The starting design was a nanobody directed at a DUF3781 domain-containing protein from Leuconostoc. It was modelled with all three CDR loops against a surface made mostly of the target's strands and adjoining loops.

Target sequence: MTHELLKVIQSRVCYTDSVYQRVNKKLSRDMSPAQIEALVQRVLNNELTSILCQGKNYYIEDKIEDVVLTINRNNYRLITINKLQRTTK

Starting nanobody: QVQLQESGGGLVQAGGSLRLSCAASGTITVILTMGWYRQAPGKERELVASITSGGITDYADSVKGRFTISRDNAKNTVYLQMNSLKPEDTAVYYCAVLAGGGADGTDFRYYWGQGTQVTVSS

The predicted pose of the binder on its target:
Amino acid sequence: MTHELLKVIQSRVCYTDSVYQRVNKKLSRDMSPAQIEALVQRVLNNELTSILCQGKNYYIEDKIEDVVLTINRNNYRLITINKLQRTTK
Amino acid sequence: QVQLQESGGGLVQAGGSLRLSCAASGTITVILTMGWYRQAPGKERELVASITSGGITDYADSVKGRFTISRDNAKNTVYLQMNSLKPEDTAVYYCAVLAGGGADGTDFRYYWGQGTQVTVSS
């Protein structure tokens, strides 16, 4: 039951042109659009993800990829990706 | 902004137990992962345990089976139950939370507590 929502999100998630630059900035990486979309799909397909629906967004936490996805719950646009854990410092 | 209030540290004999607490308050739109880190003198800060908003946990190998992380989402509070304490657990323990603010709740930051000393004597 809980993983069915992740599969729905997986099938509907979409991207604006600006999100790819935002994700790279937030993660301090230089991924192509295809690499970012693949990362999102890996996160949404991971059985150990947590999903929280609050306000306008789904928040999907994945310890394996060490990220949290923010996806608009109404139009399924990827809003941002942030690093989940901050080790050291 | 978010304020973290830690409690529960102190001095305990080896084999003993302590329970750390960390309550988050302030202007909070959403709290995601919460956790505990520790730093012993001369060492780098390390993850001890973390727990996602959905209850998925992760533990450092050195504490598995002895420490238990839990959270109370209604109180925005995370706990660390530390059993079977050893002298090598001696460190400053820091609470950390990933919390979002901003107009649409997407401006995530890690917030850190000031740290609480845990000292385990032999």
């Amino acid at each position: 039951m809980t993983h069915e929502l992740l599969k729905v999100i997986q099938s509907r998630v979409c991207y604006t042109d600006s999100v790819y630059q935002r994700v790279n900035k937030k993660l301090s990486r230089d991924m192509s659009p295809a690499q970012i979309e693949a990362l999102v799909q890996r996160v949404l397909n991971n059985e150990l993800t947590s999903i929280l629906c609050q306000g306008k967004n789904y928040y999907i936490e994945d310890k394996i990829e060490d990220v949290v996805l923010t996806i608009n719950r109404n139009n399924y646009r990827l809003i941002t990706i942030n690093k989940l854990q901050r080790t050291t410092k | 902004q978010v304020q973290l209030q830690e409690s529960g540290g102190g001095l305990v004999q080896a084999g003993g137990s302590l329970r750390l607490s960390c309550a988050a308050s302030g202007t909070i739109t959403v709290i995601l992962t919460m956790g505990w880190y520790r730093q012993a003198p001369g060492k780098e800060r390390e993850l001890v345990a973390s727990i996602t908003s959905g209850g998925i946990t992760d533990y450092a190998d050195s504490v598995k089976g002895r420490f238990t992380i839990s959270r109370d989402n209604a109180k925005n509070t995370v706990y660390l139950q530390m059993n079977s304490l050893k002298p090598e657990d001696t460190a400053v323990y820091y609470c950390a939370v990933l919390a979002g603010g901003g107009a649409d709740g997407t401006d995530f930051r890690y917030y850190w507590g000031q740290g609480t000393q845990v000292t385990v004597s032999s």

Nothing here was measured, and both structures and outcomes are computed predictions. Residues are numbered sequentially along each chain, not by an antibody scheme.

CDR1 lay across the target's Gln54, Tyr59, Glu61 and Val68, while CDR2 met its Ser50, Glu61 and Lys63. CDR3 reached from the target's Asn57 and Tyr59 to the loop running from Leu84 to Arg86. Each round altered the parent sequence, meaning the best design up to that point.

The first round made Asp58Ile+Tyr110Val. Asp58 had rested against the target's Lys63, and Tyr110 had lain along the target's Leu84 to Arg86, hydrogen bonding to the backbone there. Predicted affinity was lower, and the model could not place the variant reliably. Losing either a charge near the lysine or the long reach of tyrosine could have been responsible.

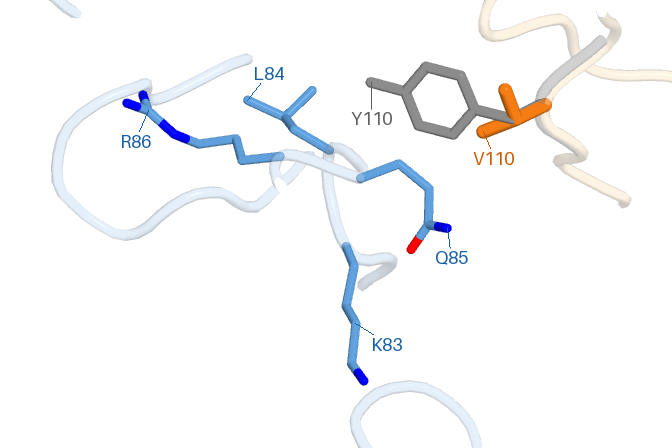
Tyr110Val beside the target's Leu84, Gln85 and Arg86, with the old side chain gray, the new one orange and target residues blue. Each close-up shows one of several predicted models, with close polar atoms joined by dashes; the description keeps to bonds found in a majority of the models.

Round 2 combined Leu32Ile+Leu98Arg+Gly105Thr. Leu32 had touched the target's Tyr59, Glu61 and Val68, Leu98 its Leu84, and the backbone of Gly105 had bonded to its Tyr59. The calculation disfavored the combination and gave no dependable pose. A charge beside the target's leucine may have been costly, but the three effects could not be separated.

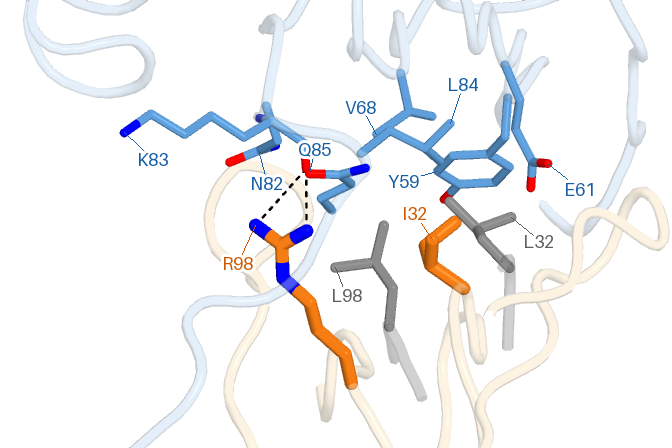
Leu32Ile and Leu98Arg with the target's Tyr59, Glu61, Val68 and Leu84.

Round 3 tested Asp104Gln, at a CDR3 residue whose backbone bonded to the target's Asn57. The result was a predicted loss, with the binding position left uncertain. The contacts do not explain this, since glutamine has the same backbone groups.

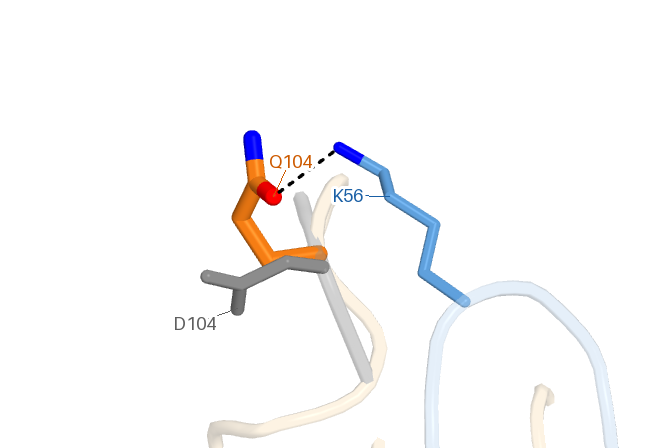
Asp104Gln near the target's Lys56.

Leu32Tyr, in round 4, replaced the leucine lying against the target's Tyr59, Glu61 and Val68. The variant was predicted to bind much more weakly, and no trustworthy complex emerged. The partly hydrophobic patch may have had no good place for tyrosine's hydroxyl.

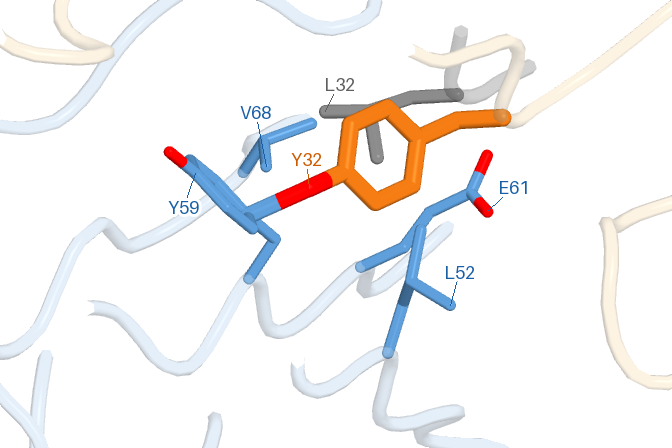
Leu32Tyr among the target's Leu52, Tyr59, Glu61 and Val68.

Round 5 brought Ser50Asp+Ser53Thr to CDR2. The binder's Ser50 had hydrogen bonded to the target's Lys63 and Gln85, and Ser53 to its Glu61. The calculation favored the pair, which entered the parent sequence. Asp50 formed a salt bridge with Lys63, while Thr53 kept the bonds to Glu61 and added close contact with it. Charge pairing and an extra methyl group plausibly outweighed the contact lost between the binder's Val30 and the target's Gln54.

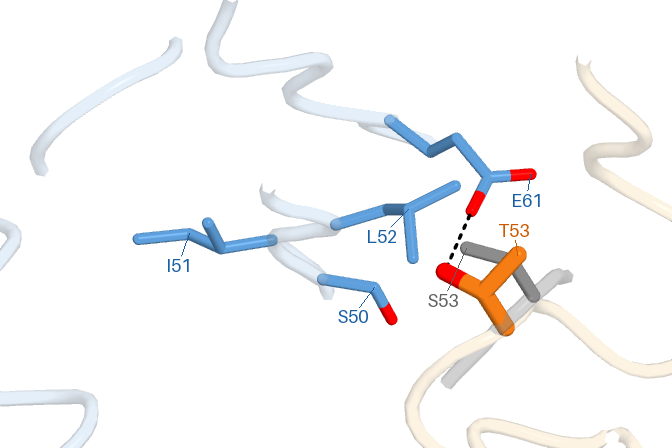
Ser53Thr beside the target's Leu52 and Glu61.

In round 6, Asp50Gly removed the side chain paired with the target's Lys63. A large predicted loss followed, and the model no longer settled on a pose. This suggested that the salt bridge was an anchor, although glycine may also have loosened the binder's strand.

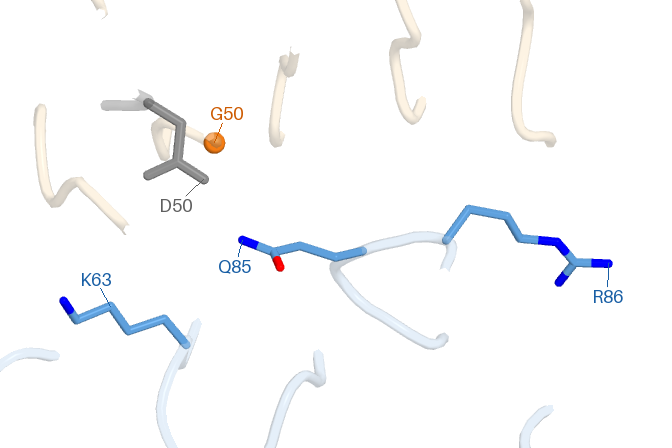
Asp50Gly with the target's Lys63, Gln85 and Arg86.

Round 7 returned to the leucine facing the target's Tyr59, Glu61 and Val68, with Leu32Asp. Predicted affinity was far lower, and the placement was unreliable. Aspartate would probably have traded hydrophobic contact for a partly buried charge, repelled by Glu61.

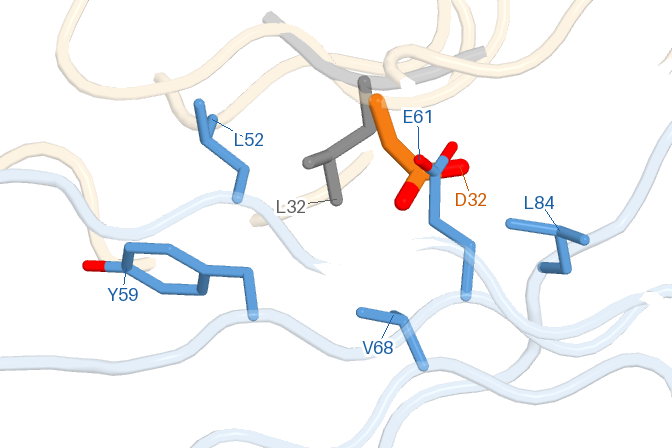
Leu32Asp laid onto the earlier design's pose, near the target's Tyr59, Glu61 and Val68.

Phe108Tyr+Tyr110Gln made up round 8. Phe108 had leaned on the target's Tyr59 and Asn82, and Tyr110 on its Leu84, Gln85 and Arg86. This variant was predicted to bind more weakly. Tyr108 gained hydrogen bonds to the target's Thr70 and Arg86, but Gln110 touched only Arg86, and the binder's framework Tyr37 lost its hold on that arginine. The new bonds apparently did not repay the reduced coverage of the loop.

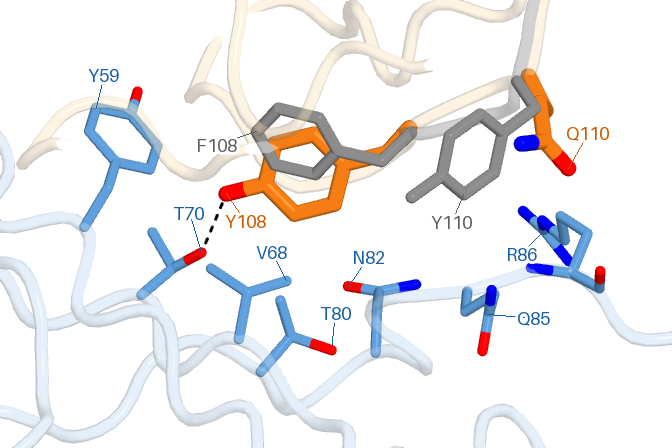
Phe108Tyr and Tyr110Gln with the target's Tyr59, Thr70, Asn82 and Arg86.

Round 9 introduced Asp50Gln+Thr53Tyr, at the residues bonded to the target's Lys63 and Glu61 respectively. The pair was disfavored by the calculation. Gln50 only grazed the target's Leu84 and Gln85. Tyr53 reached the target's Leu52 but held Glu61 through its backbone alone. The missing salt bridge and side-chain hydrogen bond were both likely costs.

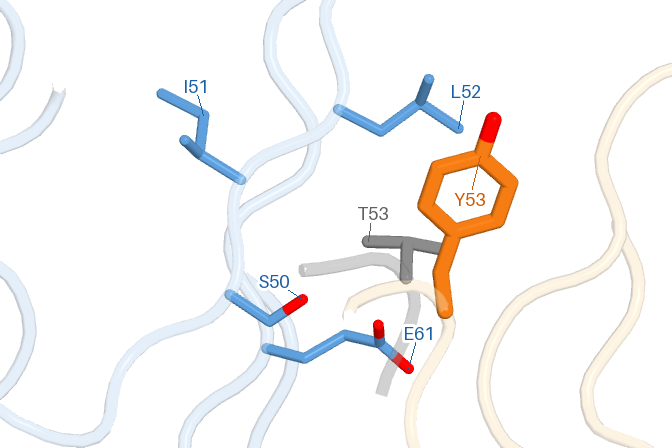
Thr53Tyr beside the target's Leu52 and Glu61.

Round 10 tried Gly105Asn+Phe108Tyr. Gly105 had by then only brushed the target's Tyr59, while Phe108 lay against its Tyr59 and Asn82. Predicted affinity came out lower. Tyr108 again bonded to the target's Thr70, and Asn105 made only glancing contacts. Polar groups may have given up water here for too little return, though neither substitution was tested alone.

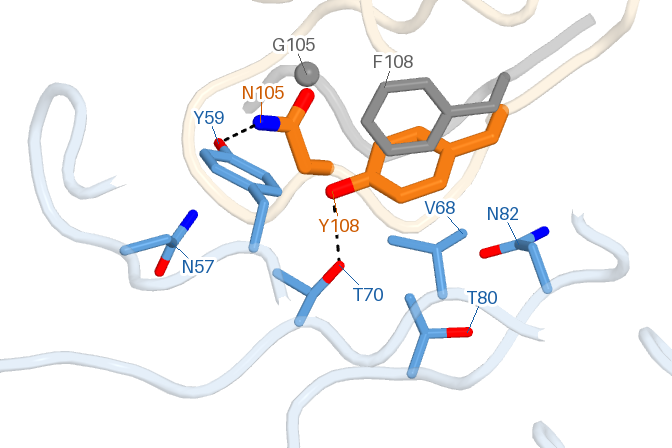
Gly105Asn and Phe108Tyr with the target's Asn57, Tyr59, Thr70 and Asn82.

Round 11 made Phe108Leu, exchanging the ring that met the target's Tyr59 and Asn82 for a smaller hydrophobic group. It gave a predicted gain and was carried forward. Leu108 kept only the Asn82 contact, but the binder's Val30 regained the target's Gln54 and its Ile56 reached the target's Thr49. The smaller residue may have let the other loops seat better.

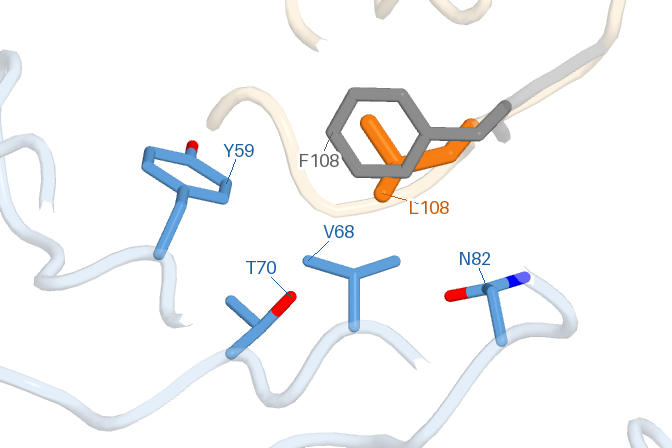
Phe108Leu among the target's Tyr59, Val68, Thr70 and Asn82.

Round 12 paired Leu32Phe+Gly54Asn. Leu32 still touched the target's Tyr59, Glu61 and Val68, and the backbone of Gly54 bonded to the target's Ser50. Predicted affinity was essentially unchanged, so the parent sequence stayed. The pose shifted, with Phe32 spreading over the target's Ser50 to Leu52 as well as Tyr59 and Glu61, and Asn54 skimming its Ile51. The binder's Asp58 gained a salt bridge to the target's Lys63, while its Thr33 and Tyr37 lost backbone hydrogen bonds. Gains and losses seemed to cancel.

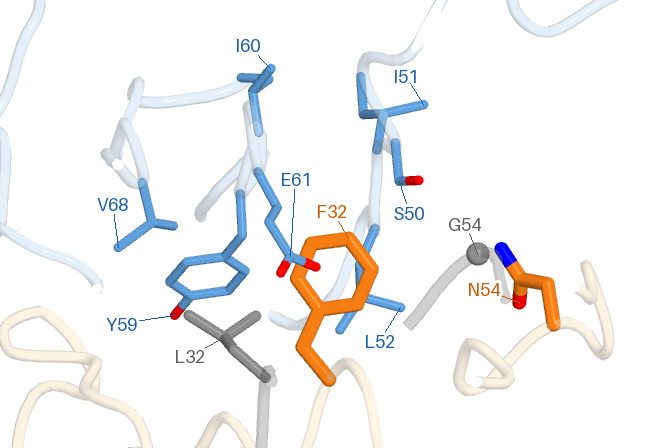
Leu32Phe and Gly54Asn with the target's Ser50, Ile51, Leu52, Tyr59 and Glu61.

In round 13 came Thr33Ile+Asp50Gly. Thr33 had bonded to the target's Glu61 and touched its Leu84, and Asp50 had engaged its Lys63 and Gln85. The calculation strongly disfavored the variant and found no credible pose. Isoleucine lacks threonine's hydroxyl, but Asp50Gly alone had already caused a large predicted loss, so the part played by Thr33Ile remained unknown.

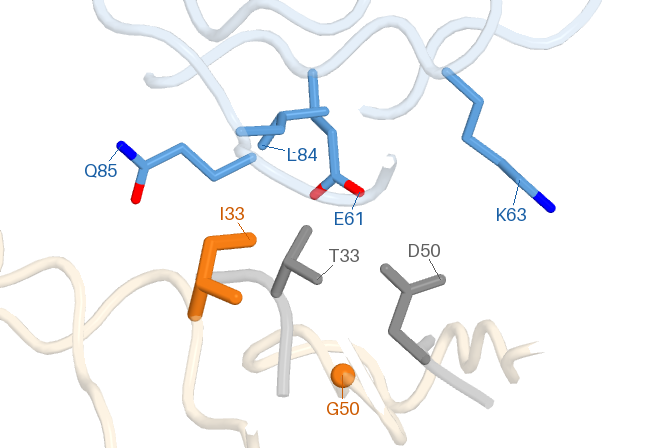
Thr33Ile and Asp50Gly with the target's Glu61, Lys63, Leu84 and Gln85.

Round 14 examined Val30Ile+Thr53Asn. Val30 had rested on the target's Gln54 and Tyr59, and Thr53 had held its Glu61. The outcome was a predicted loss. Ile30 extended to the target's Leu52, but Asn53 retained only the backbone bond to Glu61, and the binder's Thr52 and Gly54 lost their bonds to the target's Ser50. A looser CDR2 was one possible cause.

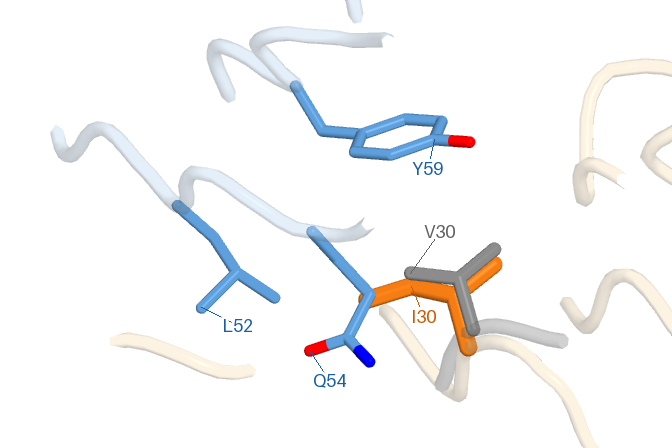
Val30Ile beside the target's Leu52, Gln54 and Tyr59.

Round 15 joined Asp50Gln+Thr53Lys+Tyr110Asn, at residues that had gripped the target's Lys63, Glu61 and Leu84 to Arg86 respectively. Predicted affinity was much lower, and the model gave no reliable arrangement. Lysine might have paired with Glu61, but any benefit was presumably swamped by disturbing several attachment points at once.

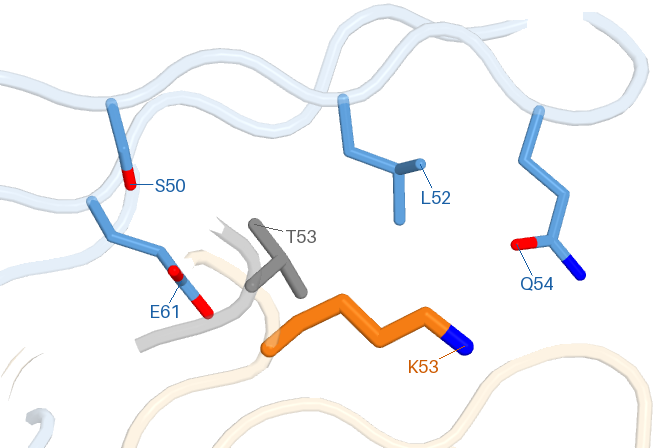
Thr53Lys with the target's Ser50, Leu52, Gln54 and Glu61.

Round 16 made Leu32Phe+Gly54Asn+Ile56Ser. Leu32 and Gly54 sat as they had before round 12, and Ile56 lay against the target's Leu48 and Thr49. The variant was predicted to bind more tightly and became the parent sequence. The pose shifted again, with Phe32 covering the target's Ser50 to Leu52 and Tyr59 to Glu61, and Asn54 bonding to the backbone of its Ile51. Ser56 made no lasting contact, yet it was the only difference from round 12. Shortening this side chain may have let CDR2 settle into the shifted pose.

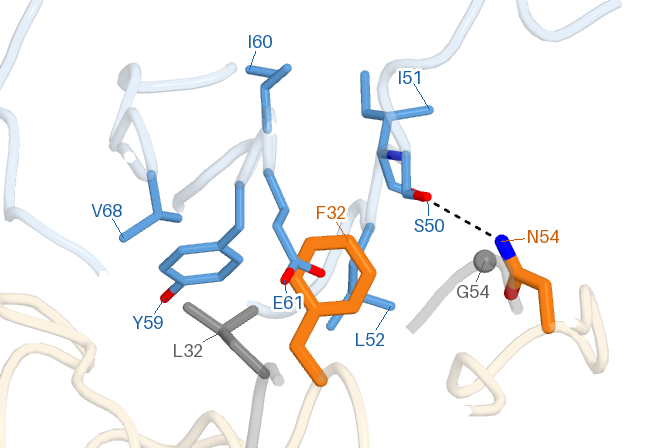
Leu32Phe and Gly54Asn among the target's Ser50, Ile51, Leu52, Tyr59, Ile60 and Glu61.

Round 17 applied Val30Ile+Phe32Leu+Leu108Phe. Val30 had touched the target's Tyr59, Phe32 had spanned the two strands, and Leu108 now met the target's Tyr59 and Val68. The predicted loss was large. Ile30 and Phe108 added contacts, but Leu32 reached only the target's Leu52 and Val68, and the binder's Asp104 and Gly105 lost their backbone bonds. The shifted pose may have depended on a ring at position 32, a smaller residue at 108, or both.

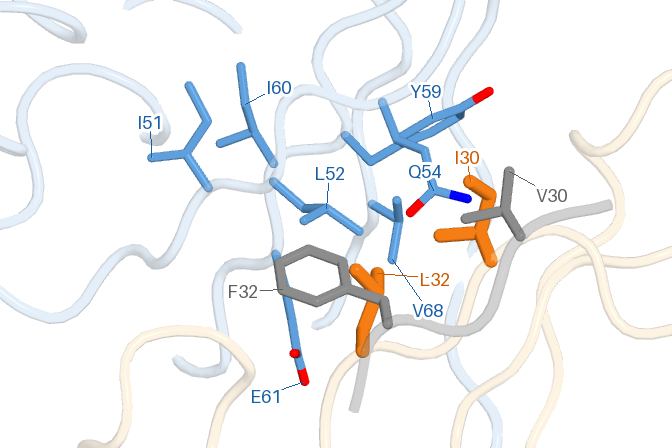
Phe32Leu and Val30Ile with the target's Leu52, Gln54, Tyr59 and Val68.

The best design was therefore that of round 16, carrying Leu32Phe+Ser50Asp+Ser53Thr+Gly54Asn+Ile56Ser+Phe108Leu. Its interface was modelled with confidence, and its predicted affinity was far higher than that of the starting design.

Final nanobody: QVQLQESGGGLVQAGGSLRLSCAASGTITVIFTMGWYRQAPGKERELVADITTNGSTDYADSVKGRFTISRDNAKNTVYLQMNSLKPEDTAVYYCAVLAGGGADGTDLRYYWGQGTQVTVSS

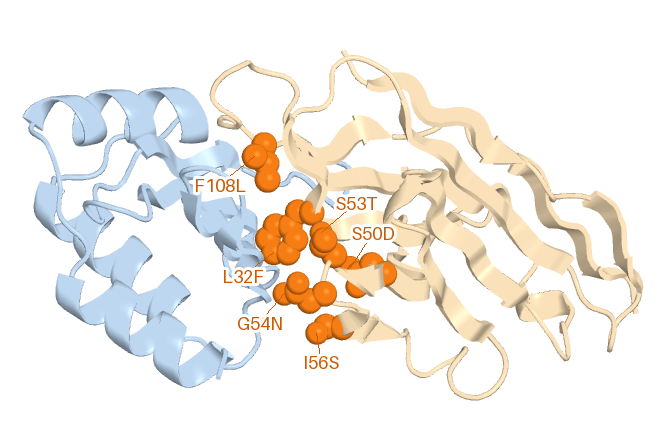
The final complex, with the target pale blue, the binder pale orange and side chains that differ from the start shown as orange spheres.

For this target, the predictions favored a hydrophobic center bordered by complementary polar groups. At the center, the binder's position 32 suited leucine or, together with Asn54 and Ser56, phenylalanine spanning the target's Leu52 and Tyr59. Position 108 did best with leucine. At the border, the binder's Asp50 and Asp58 paired with the target's Lys63, and its Asp107 with the target's Lys26. The target's Glu61 took hydrogen bonds from the binder's Thr33 and Tyr110, and that tyrosine also covered the target's Leu84 and Arg86.

The calculation disfavored tyrosine or aspartate at binder position 32, glycine at 50 and glutamine at 104. Variants replacing the binder's Thr53, Gly105 or Tyr110 also fared worse, though always alongside other substitutions. Extra contacts were not worth seeking where they came at the expense of the salt bridge to the target's Lys63 or the coverage of its Leu84 to Arg86 loop.